# Self-Test: Binder Replacements Against Eukaryotic Translation Initiation Factor 5A

The target is eukaryotic translation initiation factor 5A.

Target sequence: MEEYDNEAKHESGSKTYPVQCSSLRKNGHVMLKNRPCKIMEMSTSKTGKHGHAKVHLVGIDIFTNKKYEDLCPSTHNIDVPNISRSDYTLVDIEDNFASLMDDAGNIRSDLKIPDNEVGAKIKQDFENNVEVILSVLAACGEECIISAKPSAN

Starting binder sequence, the first template: METPQERRIFYLIENADGMSRRAIAEQVAAELGIDIEEAKRLVRALLIVRRQGKEALREILEMFQRRRQ

Structure prediction before any mutation:
């Protein structure tokens, strides 16, 4: 039956897992053309008699923002990325890199501030001495800052 | 174990209320022998750590010192 231990199936050995295509939802995630994508649009159509439905998926790559599309029979499996999300306190910005502190007090400085509206807001808030919590999304061996919010304090 | 220099810096950070960030940064710059702009950034980072209640003051100081060299 299930003989998996944490090492055999957990993040270290698997970047994706299969789901039935009909279980996908808008704003969820799916692998399209081997890229981790956020689902932006979904539509279902029936083809032929007896309802051989297909799902049309439109997604954007969560790291590159490139648009991808695919068709998947609704009962077929399709891979979904294992995604992790971590929050960090922003402590410094230098040369467009963020220095981020986790809950244990560990610091990392390897992520760039995104070149978009989120990144512009982060820089503005940081310059105005607003304490900012950043969310970092990791999938398929890549990481990026995806959002920010003011600290509750 | 904190060095005496670390203790003096962290004391300034813990007693920052009522002091301007510029005034704190000038004292930190003198203590560490660094320019005022680097001291301002360090003080900002240390104040964030203090406000968040994290045990990371030395980690921040070490990060800035590594950047200098």
């Amino acid at each position: 039956m299930e003989e998996y231990d944490n090492e055999a199936k957990h993040e270290s050995g698997s970047k994706t897992y299969p789901v039935q295509c009909s279980s996908l939802r808008k704003n969820g995630h799916v692998m399209l053309k081997n890229r981790p994508c956020k689902i932006m649009e979904m539509s279902t159509s029936k083809t032929g008699k007896h309802g051989h439905a297909k799902v049309h998926l439109v997604g954007i790559d969560i790291f590159t923002n490139k648009k991808y599309e695919d068709l998947c029979p609704s009962t077929h499996n399709i891979d979904v990325p294992n995604i992790s999300r971590s929050d960090y306190t922003l402590v410094d910005i230098e040369d467009n890199f963020a220095s981020l502190m986790d809950d244990a007090g560990n610091i990392r400085s390897d992520l760039k501030i995104p070149d978009n509206e989120v990144g512009a807001k982060i820089k503005q808030d940081f310059e105005n001495n607003v304490e900012v919590i950043l969310s970092v999304l990791a999938a398929c061996g890549e990481e990026c800052i995806i959002s920010a919010k003011p600290s509750a304090n | 174990m904190e060095t005496p220099q670390e203790r003096r810096i962290f004391y300034l950070i813990e007693n920052a209320d009522g002091m301007s960030r510029r005034a704190i940064a000038e004292q930190v710059a003198a203590e560490l022998g660094i320019d005022i702009e680097e001291a301002k950034r360090l003080v900002r980072a240390l104040l964030i750590v203090r406000r968040q209640g994290k045990e990371a003051l030395r980690e921040i100081l070490e990060m800035f010192q590594r950047r200098r060299q």

Every structure and binding effect described here is computed, not measured in a laboratory.

## E59Q

Q: In the starting template, E59 sits on the binder's helix 4 and makes only slight contact with the target's G105 and I107. What does E59Q do?

A: It brings a predicted gain, and Q59 is carried forward in the template. Q59 now hydrogen-bonds to the backbone of target residues G105 and I107 and rests against the I107 side chain. Elsewhere, binder R21 loses its contacts with target N129, while R44 gains a hydrogen bond to the backbone of F126. A likely reason is that a neutral amide suits this backbone-rich spot better than a negative charge.

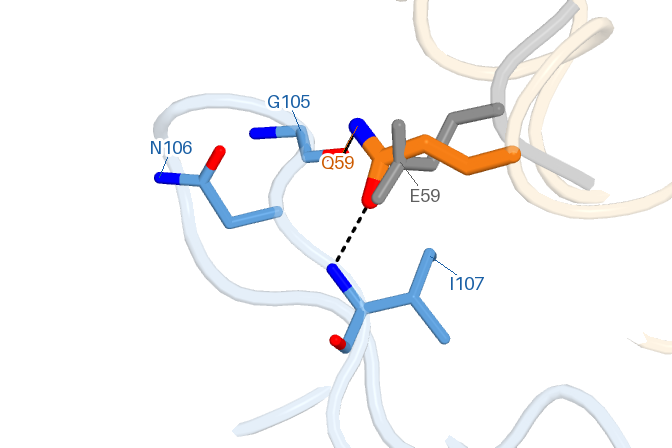
E59Q in close-up, with the old side chain gray, the new one orange, and target residues G105, N106 and I107 blue. These views use one predicted model apiece and draw its polar contacts as dashes; a bond that most other predictions lack is treated as absent in the text.

## R21F

Q: R21, on the binder's helix 2, has no steady contact with the target in the current template. What follows from R21F, which trades a long positive side chain for an aromatic one?

A: A large predicted loss, so R21 stays. F21 has no steady target contact either, and no other contact changes stand out. The interface therefore doesn't explain the result. The cause may lie within the binder itself, but the contacts can't show that.

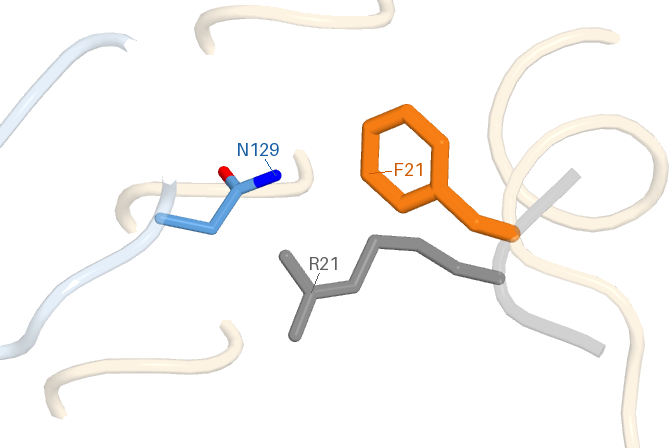
R21F in close-up, with target residue N129.

## F64L

Q: F64 lies on helix 4 of the binder and only grazes the target's D92. How does the template respond to F64L, a smaller side chain without an aromatic ring?

A: The predicted loss is large, and F64 is retained. The variant's placement on the target is too uncertain to read contacts from, so what L64 touches is unknown. Since F64 itself touches the target so lightly, its size and aromatic ring may matter more for supporting the helices than for direct contact, though this is only an inference.

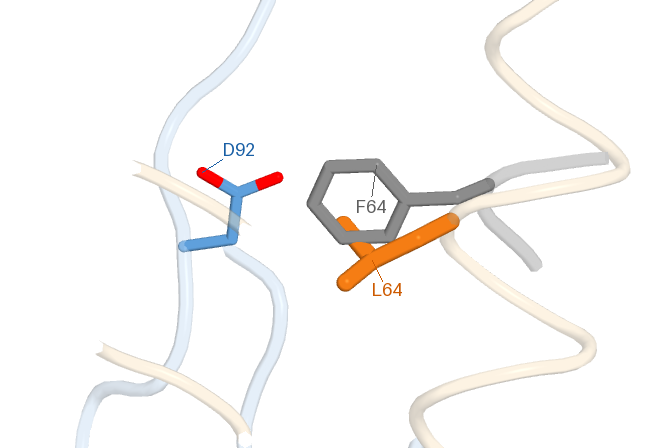
F64L in close-up, with target residue D92.

## D35P

Q: D35 is in a loop of the binder, with no steady contact to the target. Does D35P, which removes a negative charge, alter the predicted binding?

A: There is no clear change, and the template keeps D35. P35 has no steady contact with the target either. That fits a position away from the interface, where losing the charge appears to cost little.

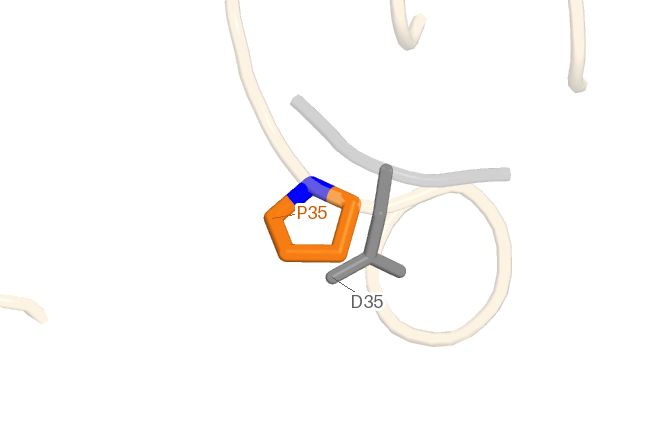
D35P in close-up, with no target residue near enough to be drawn.

## Q52A

Q: Q52, on helix 3 of the binder, lies against the target's M101 and G105. What happens with Q52A, which cuts the side chain down to a small nonpolar one?

A: This is a predicted gain, and A52 joins Q59 in the template. The new residue makes only light contact with M101 and G105. Nearby, binder R51 picks up a salt bridge with target E131, while R67 loses its hydrogen bond to S99. The direct contacts shrink, so they don't account for the gain; perhaps a small nonpolar residue simply sits more comfortably beside M101 than a polar amide does.

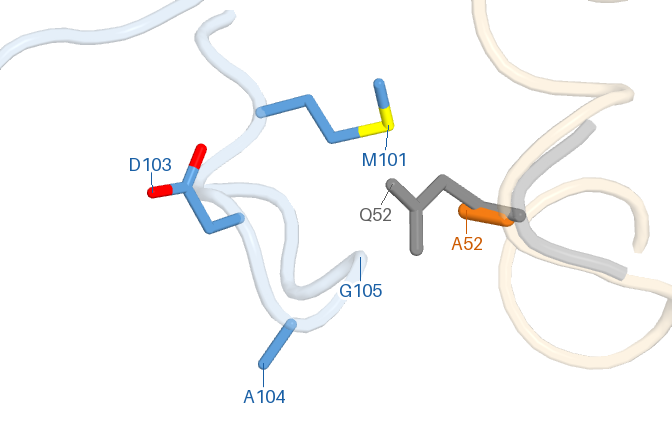
Q52A in close-up, with target residues M101, D103, A104 and G105.

## Q59G

Q: In the updated template, Q59 hydrogen-bonds to the backbone of target I107 and rests against its side chain. What does Q59G, which leaves no side chain at all, do on helix 4?

A: It causes a large predicted loss, and Q59 remains. G59 has no steady contact with the target. Binder R67 gains a salt bridge with E94, but this doesn't make up the difference, and R44 no longer lies against N129. The simplest inference is that glycine has no side chain with which to replace the lost contacts; it also tends to loosen helices.

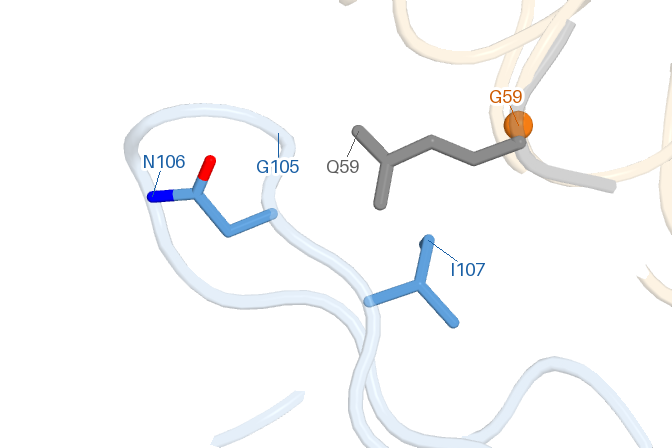
Q59G in close-up, with target residues G105, N106 and I107.

## Q59L

Q: At the same position, Q59L keeps a side chain of similar size but gives up the amide. Can leucine stand in for the Q59 contacts with I107, the backbone hydrogen bond and the side-chain packing?

A: Not fully: there is a predicted loss, and the template still carries Q59. L59 continues to lie against I107 but has no hydrogen bond to its backbone. The changes elsewhere match those seen with glycine, with R67 bridging to E94 and R44 moving off N129. Leucine's nonpolar side chain can't hydrogen-bond, which probably explains part of the loss.

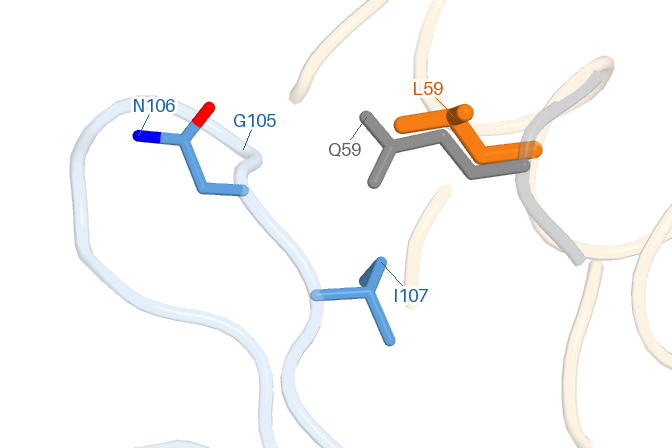
Q59L in close-up, with target residues G105, N106 and I107.

## R44D

Q: R44, on helix 3 of the binder, hydrogen-bonds to the backbone of target F126 and to N129, and lies against both residues. What does R44D do to the template?

A: The predicted loss is large, so R44 stays. D44 only brushes N129, and every contact with F126 is gone. I60 gains contact with V91, while R51 loses its salt bridge with E131. Aspartate is both shorter than arginine and opposite in charge, and either difference could contribute.

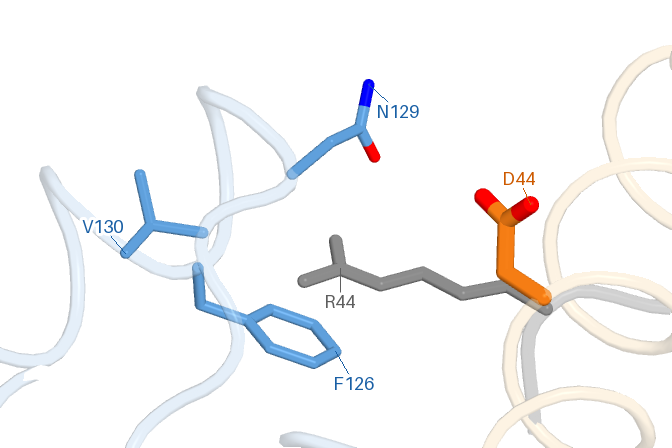
R44D in close-up, with target residues F126, N129 and V130.

## R44K

Q: R44K also replaces the arginine that contacts F126 and N129, but with another long, positively charged side chain. Is that enough?

A: The prediction shows no real difference, and the template keeps R44. K44 preserves the hydrogen bonds to the F126 backbone and to N129, along with the packing against F126; only the packing against N129 is lost. Binder I48 and I60 gain contacts with F126 and V91. Length and positive charge together seem to be what this position needs.

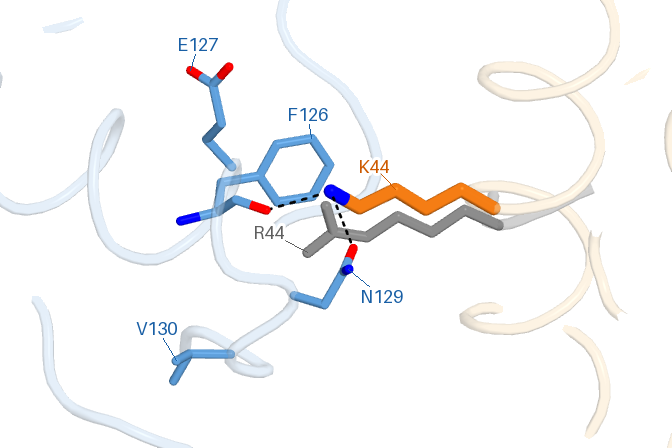
R44K in close-up, with target residues F126, E127, N129 and V130.

## R44L

Q: What if the side chain touching F126 and N129 becomes nonpolar, as in R44L?

A: A large predicted loss follows, and R44 is kept. L44 makes only faint contact with N129 and none with F126. Binder R41 shifts too, now lying against F126 but losing its salt bridge with E94. Leucine is shorter than arginine and can't form hydrogen bonds through its side chain, a likely reason for the loss.

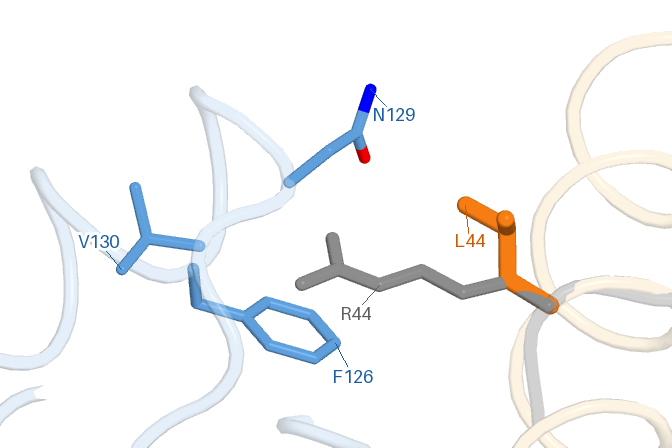
R44L in close-up, with target residues F126, N129 and V130.

## R44E

Q: R44E places a negative charge where the template's arginine hydrogen-bonds to N129 and the F126 backbone. How does it fare?

A: Badly, with a large predicted loss, and R44 stays in place. The variant's position on the target isn't predicted with confidence, so the contacts of E44 can't be described. The outcome does fit the idea that this spot disfavors a negative side chain.

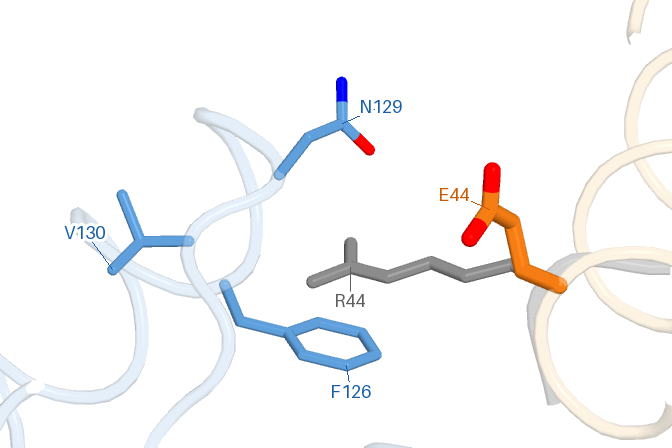
R44E in close-up, laid onto the earlier design's pose, with target residues F126, N129 and V130.

## F64I

Q: F64, on helix 4, now lies against target D92. What does F64I do, keeping the side chain nonpolar but losing the ring?

A: It gives a predicted loss, and the template holds on to F64. I64 has no steady contact with the target. As isoleucine is smaller than phenylalanine and not aromatic, the missing ring may be the cause, whether it acts through D92 or within the binder.

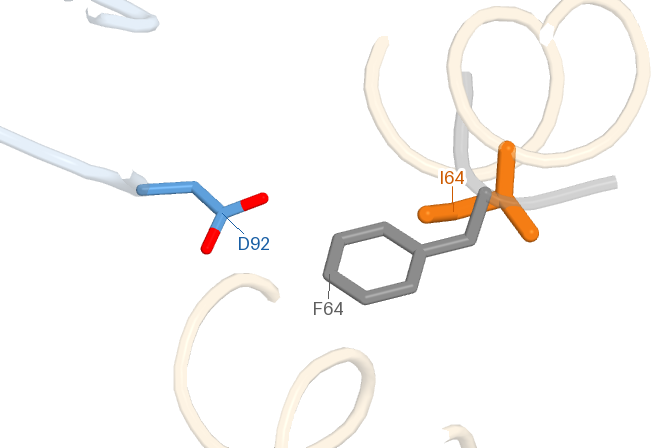
F64I in close-up, with target residue D92.

## I60M

Q: I60, on helix 4, rests against the target's I107. Does I60M, one nonpolar side chain for another, shift the prediction?

A: Hardly at all; binding is predicted to be about the same, and I60 is retained. M60 still rests against I107. Around it, binder V49 and M63 also reach I107, R41 touches D92, and M63 leaves S99. Both side chains are nonpolar and of substantial size, which probably explains why they are interchangeable here.

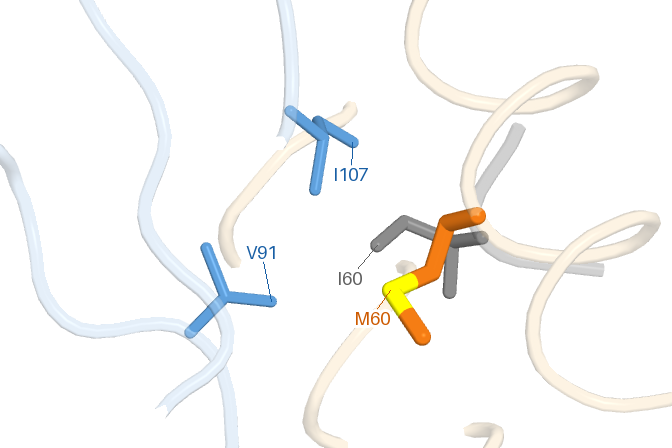
I60M in close-up, with target residues V91 and I107.

## R44H

Q: Histidine can hydrogen-bond and is aromatic, yet it is shorter than arginine. What becomes of the template's contacts with F126 and N129 in R44H?

A: The predicted loss is large, and R44 stays. H44 keeps its packing against both F126 and N129, as well as the hydrogen bond to N129, but it loses the one to the F126 backbone. That missing bond may matter, as may histidine's weaker positive charge, since it is mostly neutral at ordinary pH.

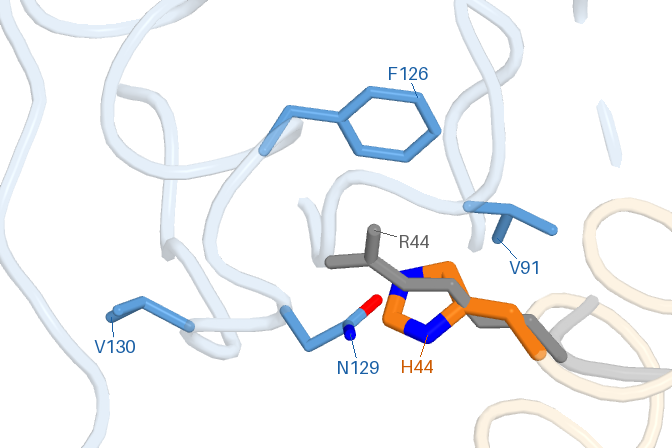
R44H in close-up, with target residues V91, F126, N129 and V130.

## R51K

Q: R51, on helix 3 of the binder, hydrogen-bonds to target T89 and forms a salt bridge with E131. Does R51K hold up?

A: Yes, in that there is no clear predicted change, though R51 remains in the template. K51 makes no steady contact with the target, so both of the original interactions vanish at little apparent cost. Retaining the positive charge near E131 may be part of the reason.

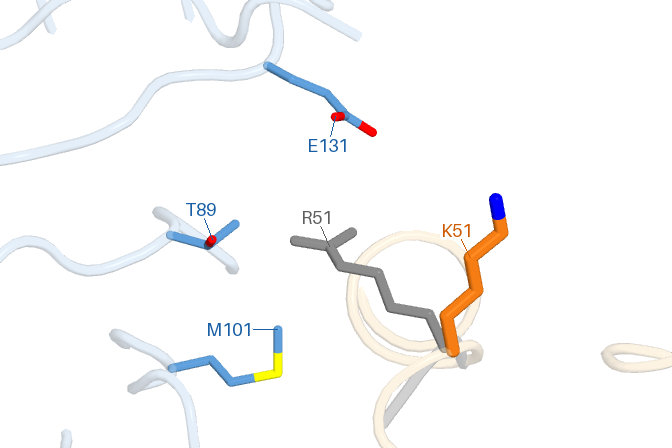
R51K in close-up, with target residues T89, M101 and E131.

## R44I

Q: R44I puts a branched nonpolar side chain in place of the arginine that engages F126 and N129. What is the effect?

A: Another large predicted loss, leaving R44 in the template. I44 only skims N129 and no longer reaches F126, although I60 gains contact with V91. Like leucine, isoleucine is too short and nonpolar to replace arginine's hydrogen bonds, the probable source of the loss.

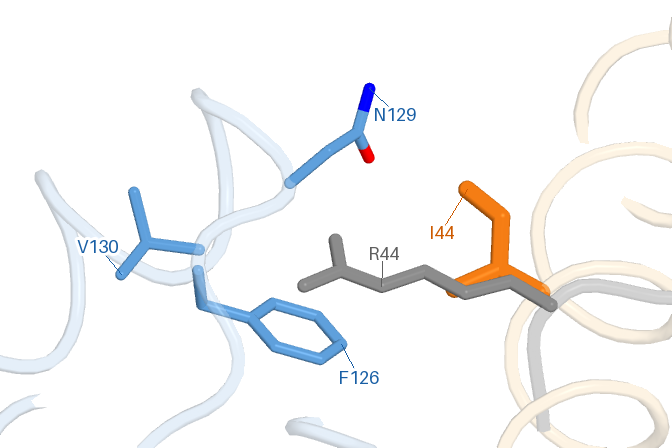
R44I in close-up, with target residues F126, N129 and V130.

## A52E

Q: A52, on helix 3, makes light contact with the target's M101 and G105. What does A52E do by adding size and a negative charge?

A: It produces a large predicted loss, and A52 stays. E52 actually lies more firmly against M101, and R67 gains a hydrogen bond to S99, so more contact doesn't bring better predicted binding. A plausible reason is that a charged side chain is poorly suited to a place beside nonpolar M101.

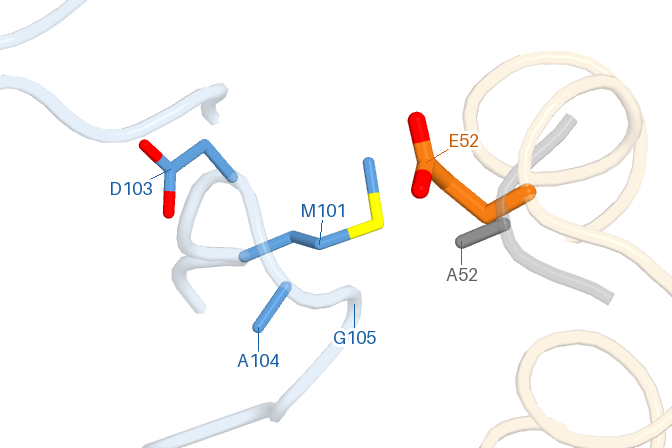
A52E in close-up, with target residues M101, D103, A104 and G105.

## The Overall Best Design

The best design carries E59Q/Q52A and is predicted to bind far better than the start. Each replacement gave a predicted gain when it was added, Q52A being tested with Q59 already present.

Final binder sequence: METPQERRIFYLIENADGMSRRAIAEQVAAELGIDIEEAKRLVRALLIVRRAGKEALRQILEMFQRRRQ

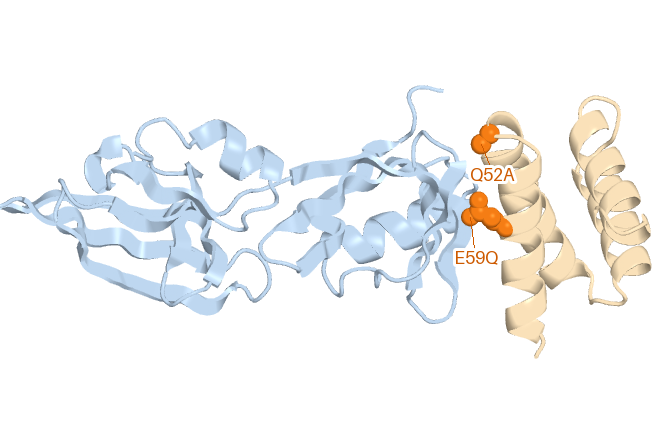
The whole final complex, with the target pale blue, the binder pale orange, and the side chains that differ from the start shown as orange spheres.

## What This Target Wants From a Binder

The predictions favor a binder that presents two helices, 3 and 4, to the target. Position 44 is the most thoroughly tested. It calls for a long, positively charged side chain that can hydrogen-bond to N129 and the F126 backbone: arginine and lysine perform alike, while acidic, nonpolar and histidine replacements all bring large predicted losses.

Position 59 favors glutamine, whose amide can hydrogen-bond to the target backbone around I107. Glutamate, leucine and glycine all do worse there. Position 52 favors a small nonpolar residue beside M101; glutamine is weaker, and glutamate much weaker. Position 64 favors phenylalanine over leucine or isoleucine, though its slight target contact leaves the reason open.

Position 60 accepts isoleucine or methionine against I107. Position 51 tolerates arginine or lysine, so its contacts with T89 and E131 seem dispensable. In the final model, R41 and R67 pair with acidic D92, R41 also with E94, while I48, V49 and M63 cover V91, M101 and S99. None of these five was replaced, so their importance is inferred from contacts alone.

What to avoid is a negative charge at 44, 52 or 59, and the loss of the side chain at 59. R21 is also best left alone as far as phenylalanine goes, even though the contacts don't say why.